# Antibody side chains at the surface of a PadR regulator

The target is the transcription regulator PadR N-terminal domain-containing protein: MNTDNAKSQMRKGMLEYCVLLLLSRQASYATDIIAQLKEAELIVVEGTLYPLLSRLKKDGLLSYQWQESTQGPPRKYYELTEDGRTALQELNSAWAQLTRTVDLLKQNQV

The starting antibody Fv is: VH: EVQLVQSGAEVKKPGSSVKVSCKASGYTFTSYDMSWVRQAPGQGLEWMGEIFPHEDYSYYAQKFQGRVTITADESTSTAYMELSSLRSEDTAVYYCAREDDDGIPAAYWGQGTLVTVSS VL: NFMLTQPHSVSESPGKTVTISCTRSSGSFGYGSVQWYQQRPGSAPTTVIYRIDKRLSGVPDRFSGSIDSSSNSASLTISGLKTEDEADYYCQSFDYFTLHKVFGGGTKLTVL

The predicted pose of the binder on its target:
């Protein structure tokens, strides 16, 4: 396995979780989400984020409101729904379990 | 009322291109995303890609990457799907389908456009 | 990458109940990511179920959807079958890895 490819696969598997985490802190524009993901060293291009945001909305985990802009067309302002917060709680638990499993396996190195 | 009206049937030769239109009415065109789906004769549904008119962005299924281009013209409320390098297996009915903001997916479908690829 | 597998055909008598399965080959169904479409001969598909179990407005309540995590499958159940229910039915989900919509192969429902 190429380690660069393995890192890329791990990042893709986490992206939806990270987006829900960011939106749980505050509602955001897509550009703000991209900036925060880059700041956290999880590189994302806009082309990957828009299909993901659309998917999460269609699944009922987030919604958006149109916000007027003085500098262009209205912008989508994303927030979690109640179902999104419930899904995040389940993902937090799943992540904690995964982290425990990995830590156990590291401790049992022979 | 929401309507999606597609361009008429086309007969094409292998190696050519086709551009199918989908004229939208009854809603604010840029507020909703739109998918393109095809169905070969006697076969199932196959997703080709989606356009996000507000973001001016299109996303394609990997199978069609490099052959498909999905665009929109906001001024005419019309989406387009262009498929190049046509082969006989591209013979299908091509549909546009609008997504809904309330999480109701593909609630509105165009009537379909038959594209026949034959020599 | 995953596939959605549906039976090629199912048949049942008017008034009875039929269940159409949709089995995901790998990974679990996410959140609310199962839709069901009905397609009558010569017509465009129409949405009947979205987000696993929610009916589109105007769809009779005899249509219902569910997921069974143990078999990694979604189901469309039609009770009180009517001859008008004769159609092809497609499940659809999303591949979180590719961000593609994935359709099942379709199931032809025959009402005898």

The site centers on the target helix running from Glu46 to Asp59, which presents Tyr50, Pro51 and Leu52 alongside the basic Arg55, Lys57 and Lys58. Glu16, Leu61 and Trp66 lie around it.

Binder residues are always marked heavy or light, and unmarked residues belong to the target. Numbering is sequential along each chain, without an antibody scheme. All structures here are computed, so every effect on binding is a prediction rather than a measurement.

## 1. Heavy Y57L

Heavy Tyr57 lies against Gly47, Tyr50 and Pro51 and hydrogen-bonds to the Gly47 backbone. What happens with leucine?

Prediction: The replacement is predicted to strengthen binding and is carried forward. Heavy Leu57 touches Glu46, while Arg55 gains bonds to heavy Glu50 and light Tyr96. The smaller side chain may let the helix settle better.

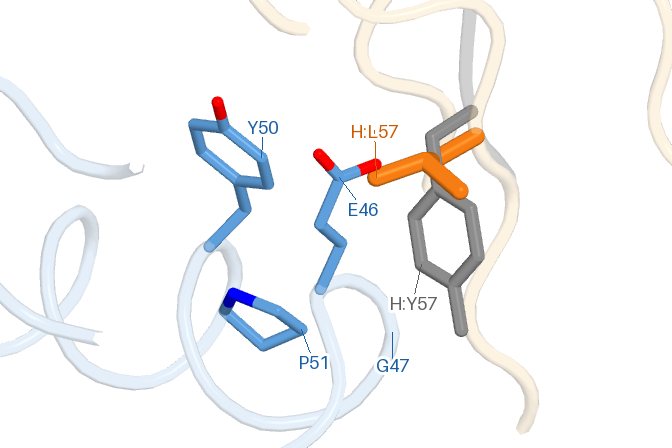
Heavy Y57L near Glu46 and Tyr50, with the old side chain gray, the new one orange and target residues blue. In every panel, a dashed line is a polar contact in that particular model; the discussion ignores those that don't recur across predictions.

## 2. Heavy S31E, light Y31F and F94Y

Heavy Ser31 grazes Trp66, light Tyr31 hydrogen-bonds to Glu90, and light Phe94 covers Arg55, Lys58 and Asp59. How does this mutant fare?

Prediction: Predicted affinity falls. Light Phe31 reaches Leu91 but cannot bond to Glu90, and light Tyr94 retains only Arg55. Either loss could matter.

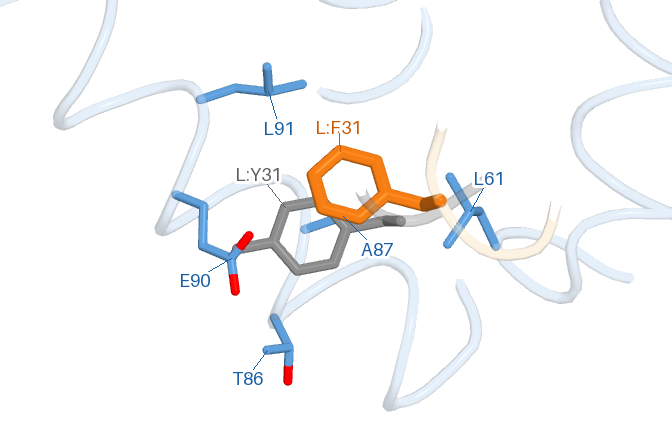
Light Y31F near Leu61, Glu90 and Leu91.

## 3. Light S33A

Light Ser33 hydrogen-bonds to Asp59. What is its hydroxyl worth?

Prediction: Predicted affinity holds about steady, and serine stays. Alanine only brushes Asp59, so the bonding appears dispensable.

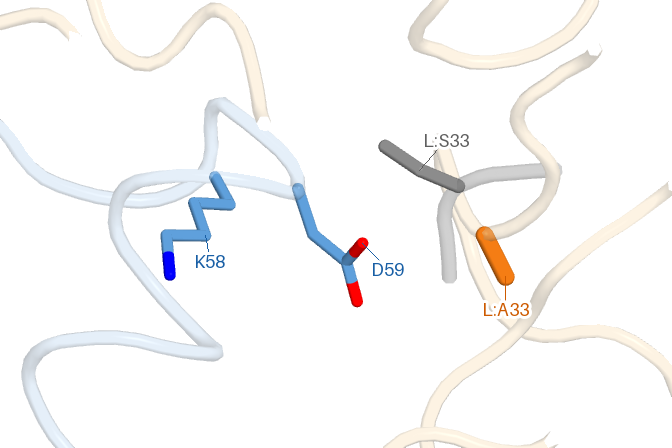
Light S33A beside Lys58 and Asp59.

## 4. Heavy S31Q and P105K, light S33F

Heavy Ser31 skims Tyr64 and Trp66, heavy Pro105 rests on Lys58, and light Ser33 bonds to Asp59. What do larger side chains do?

Prediction: Predicted binding is far weaker, and no reliable complex emerges. Repulsion from Lys58 or crowding near Asp59 are possible causes.

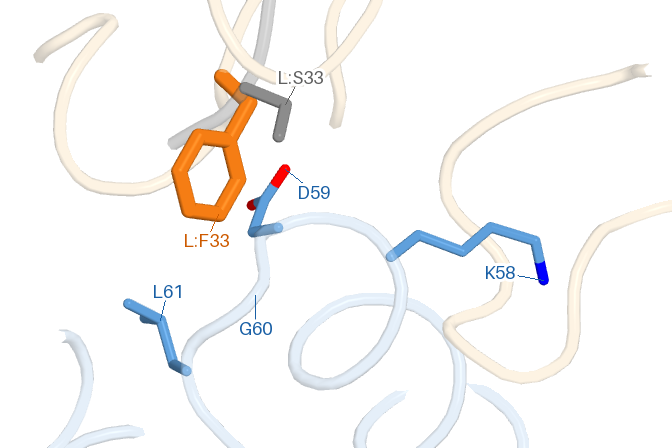
Light S33F overlaid on the earlier pose, near Lys58, Asp59 and Leu61.

## 5. Heavy L57Y, light Y31F

Heavy Leu57 touches Glu46, while light Tyr31 meets Leu61, Ala87 and Glu90. What if one tyrosine returns and another leaves?

Prediction: The pair is predicted to destabilize the complex. Heavy Tyr57 recovers its original contacts, and Arg55 loses the bonds gained in mutant 1. That reversal probably contributes, though the share of light Y31F is unknown.

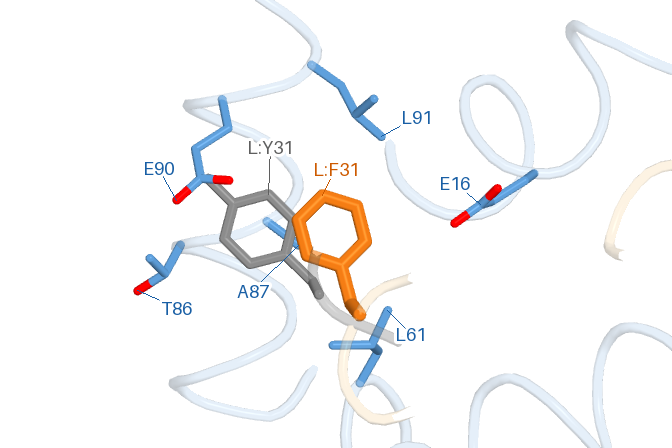
Light Y31F among Glu16, Leu61, Ala87 and Glu90.

## 6. Heavy E99D, light G30R

Heavy Glu99 forms a salt bridge with Lys58, and light Gly30 has no lasting contact. What follows from a shorter acid and an added base?

Prediction: Predicted affinity rises, making this the best design so far. Heavy Asp99 keeps the bridge, light Arg30 pairs with Glu16, and light Tyr31 also meets Glu16. Either replacement could be responsible.

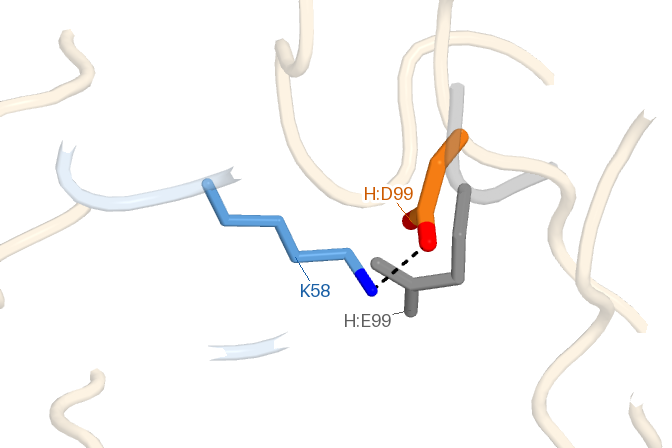
Heavy E99D beside Lys58.

## 7. Heavy D101E, light Y31I and G32Y

The backbone of heavy Asp101 bonds to Lys57, light Tyr31 bonds to Glu16, and light Gly32 grazes Asp59. Does changing all three matter?

Prediction: Predicted binding is about the same, and the mutant is set aside. The backbone bond survives, light Ile31 contacts Glu90 and Leu91, and light Tyr32 takes over bonding to Glu16, perhaps compensating.

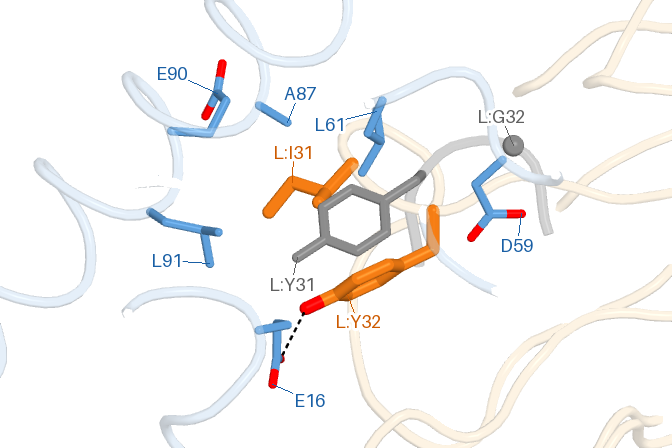
Light Y31I and G32Y near Glu16, Glu90 and Leu91.

## 8. Light F94K, F97L and K101R

Light Phe94 and light Lys101 sit by Arg55 and Lys58, while light Phe97 leans on Gln9 and Lys12. How does the target respond?

Prediction: These replacements are predicted to weaken binding greatly. There is no trustworthy pose to inspect, but extra positive charge beside two basic residues is a plausible cause.

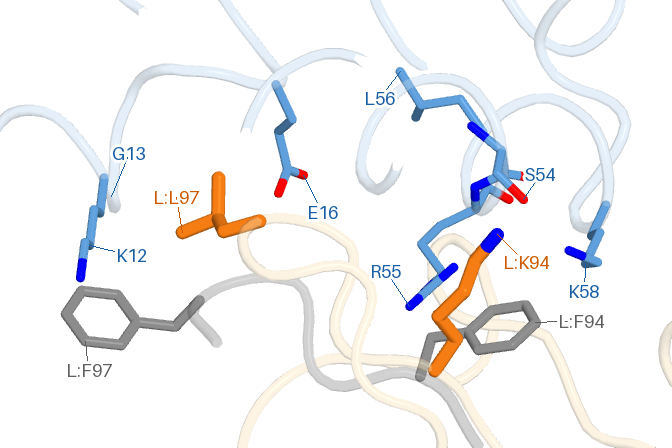
Light F97L and F94K overlaid on the earlier pose, near Lys12, Arg55 and Lys58.

## 9. Light L99W and K101Y

Light Leu99 nestles against Thr48, Pro51 and Leu52, and light Lys101 faces Arg55 and Lys58. What do two aromatic residues bring?

Prediction: Predicted affinity decreases. Tryptophan keeps those three neighbors and tyrosine bonds to Lys58, but heavy Glu50 loses Arg55 and heavy Phe52 loses Tyr50. The added bulk may shift the interface.

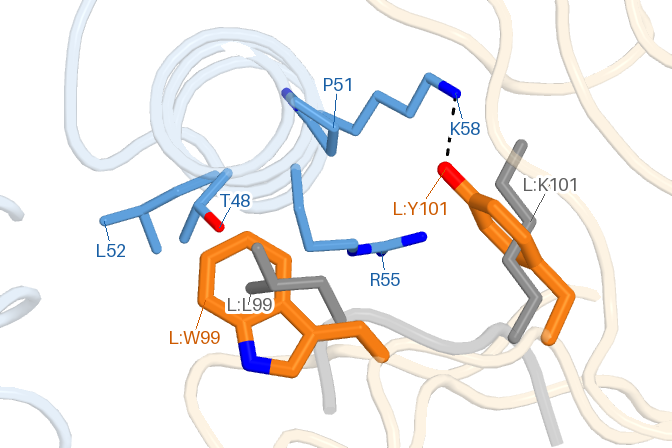
Light L99W and K101Y along Pro51, Leu52, Arg55 and Lys58.

## 10. Light G32P and Y96K

Light Gly32 hardly meets Asp59, whereas light Tyr96 bonds to it and contacts Glu16, Leu52, Arg55 and Leu56. What do proline and lysine do here?

Prediction: Predicted binding is weaker. Proline remains peripheral, and light Lys96 merely brushes Glu16. Losing the tyrosine's packing and hydrogen bonds seems the likelier cause, although proline could also strain its loop.

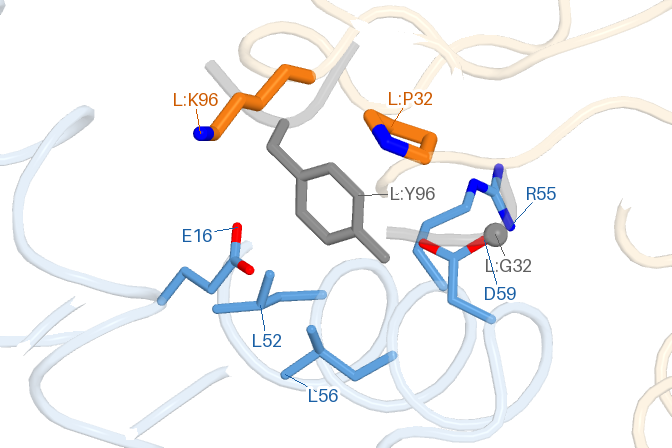
Light Y96K and G32P near Glu16, Leu56 and Asp59.

## 11. Light L99G

Light Leu99 covers Thr48, Pro51 and Leu52. What happens without its side chain?

Prediction: Predicted affinity falls sharply. Glycine leaves only a glancing contact with Arg55. The lost hydrophobic packing probably explains this, perhaps together with a looser loop.

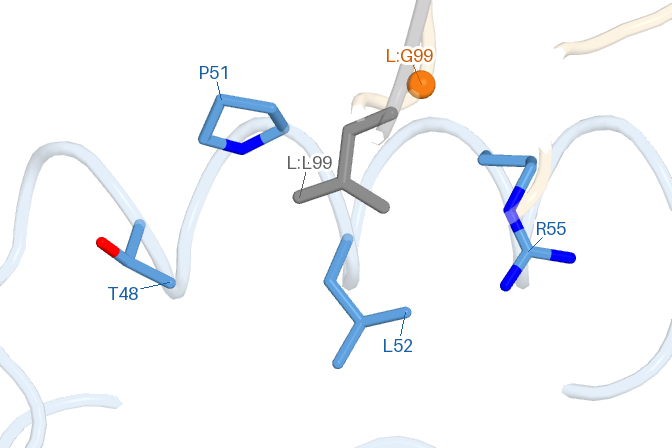
Light L99G beside Thr48, Pro51, Leu52 and Arg55.

## 12. Light R51F and F97L

Light Arg51 hydrogen-bonds to the backbones of Lys57 and Lys58, and light Phe97 touches Gln9 and Lys12. How do phenylalanine and leucine compare?

Prediction: The pair is predicted to destabilize the complex severely. Light Phe51 lies along Lys58, Asp59 and Gly60 without those bonds, and light Leu97 keeps only Lys12. The missing hydrogen bonds are a likely cause, though not tested alone.

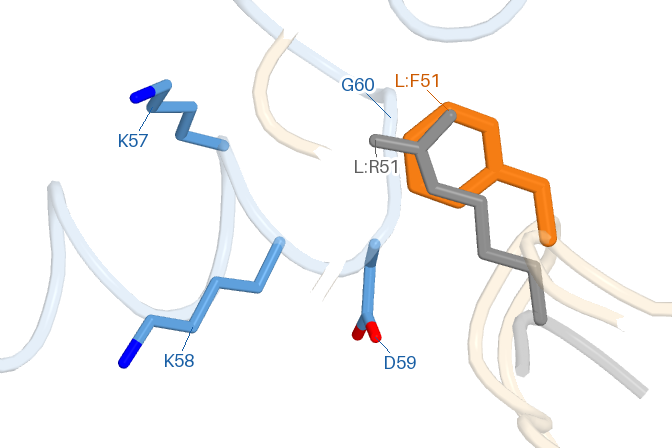
Light R51F beside Lys57, Lys58, Asp59 and Gly60.

## 13. Light R30G, Y31F and F94W

Light Arg30 and light Tyr31 both bond to Glu16, and light Phe94 spans Arg55, Lys58 and Asp59. Which way does this mutant go?

Prediction: Predicted affinity is essentially unchanged, so mutant 6 remains the best design so far. Both bonds disappear, light Phe31 reaches Leu91, and tryptophan keeps the old ring's neighbors. Either the bonds add little or new packing offsets their loss.

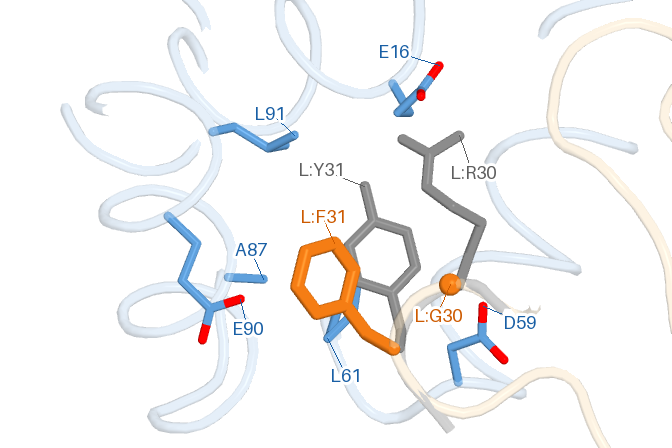
Light Y31F and R30G near Glu16, Leu61 and Leu91.

## 14. Light G32K, F94D and F97D

Light Gly32 skims Asp59, light Phe94 rests on Arg55 and Lys58, and light Phe97 meets Gln9 and Lys12. What do three new charges do?

Prediction: Predicted binding stays about level, and none is kept. Light Lys32 pairs with Glu16 and light Asp94 with Lys58, while light Asp97 makes little contact. Light Arg30 and heavy Asp99 lose those same partners, suggesting an even trade.

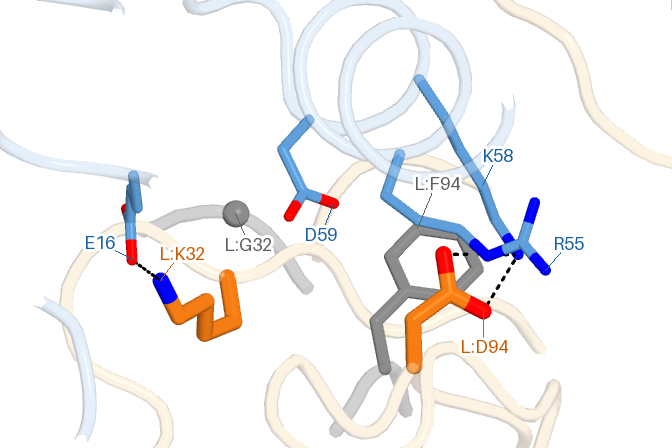
Light F94D and G32K near Glu16, Arg55 and Lys58.

## 15. Heavy D99K, light S33Y and F97S

Heavy Asp99 pairs with Lys58, light Ser33 now just grazes Asp59, and light Phe97 contacts Gln9 and Lys12. What comes of reversing a charge, adding one ring and removing another?

Prediction: Predicted binding is much weaker. The antibody adopts a different pose, with light Tyr33 against Tyr29 and Asp32, and heavy Lys99 near Arg85. Repulsion and crowding may disfavor the original site.

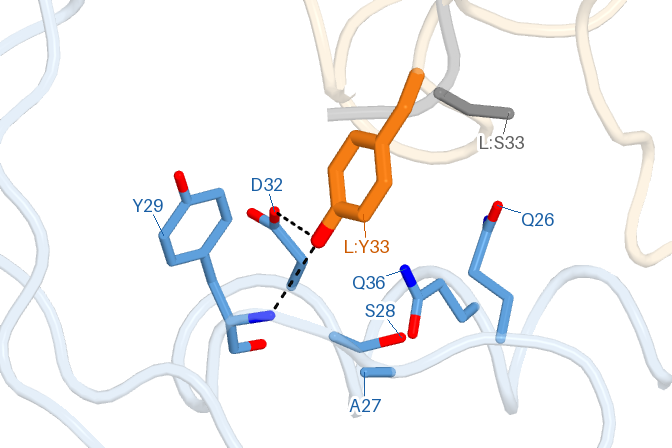
Light S33Y near Gln26, Tyr29 and Asp32, with the old binder overlaid on the new pose.

## 16. Heavy D100G, light R30N and K101E

Heavy Asp100 has no stable contact, light Arg30 pairs with Glu16, and light Lys101 lies near Arg55 and Lys58. What does removing two charges and reversing a third do?

Prediction: Predicted affinity increases, and all three replacements are kept. Light Glu101 forms salt bridges with Arg55 and Lys58, while heavy Gly100 and light Asn30 have no lasting partners. Turning repulsion into attraction is the likeliest explanation, though no mutant isolates it.

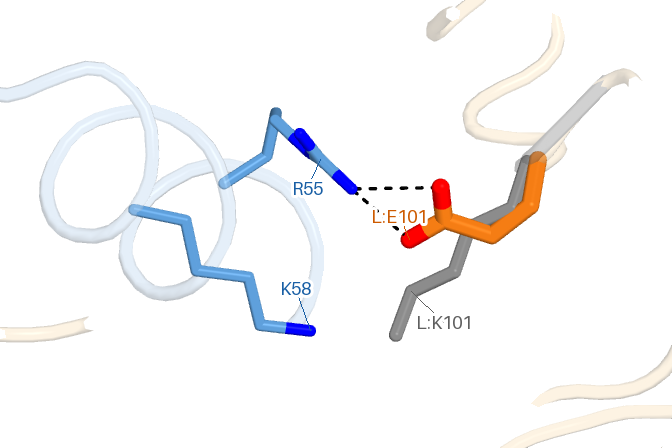
Light K101E beside Arg55 and Lys58.

## What this target wants

Mutant 16 is the best overall, with predicted binding far stronger than at the start. It carries heavy Y57L, E99D and D100G, and light G30N and K101E.

Its sequence is: VH: EVQLVQSGAEVKKPGSSVKVSCKASGYTFTSYDMSWVRQAPGQGLEWMGEIFPHEDLSYYAQKFQGRVTITADESTSTAYMELSSLRSEDTAVYYCARDGDDGIPAAYWGQGTLVTVSS VL: NFMLTQPHSVSESPGKTVTISCTRSSGSFNYGSVQWYQQRPGSAPTTVIYRIDKRLSGVPDRFSGSIDSSSNSASLTISGLKTEDEADYYCQSFDYFTLHEVFGGGTKLTVL

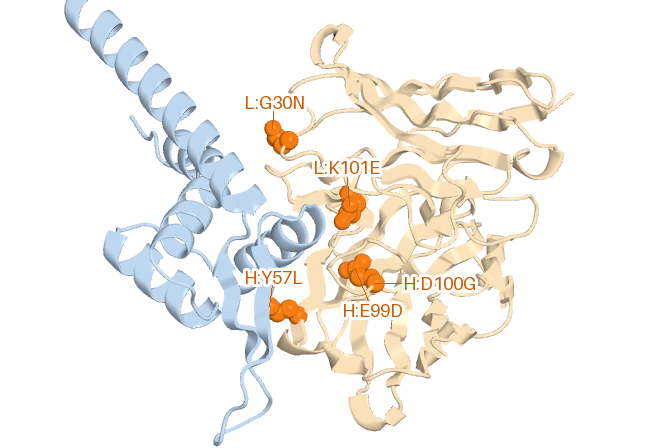
The final complex, with the target pale blue, the binder pale orange and side chains that differ from the start as orange spheres.

The predictions favor acidic side chains around Arg55 and Lys58, supplied by heavy Glu50, heavy Asp99 and light Glu101. Along the same helix they favor leucine at heavy 57 and light 99, the two choices supported by single replacements. Combined replacements suggest keeping light Tyr96 for its packing and its bond to Asp59, and light Arg51 as a hydrogen-bond donor to the target backbone.

Light positions 30 to 32 appear more tolerant, and a new salt bridge may add little if it displaces another. The clearest thing to avoid is stripping the side chain from light 99. Less directly, the predictions also disfavor added positive charge near Arg55 and Lys58, and large aromatic residues at light 33 or 99.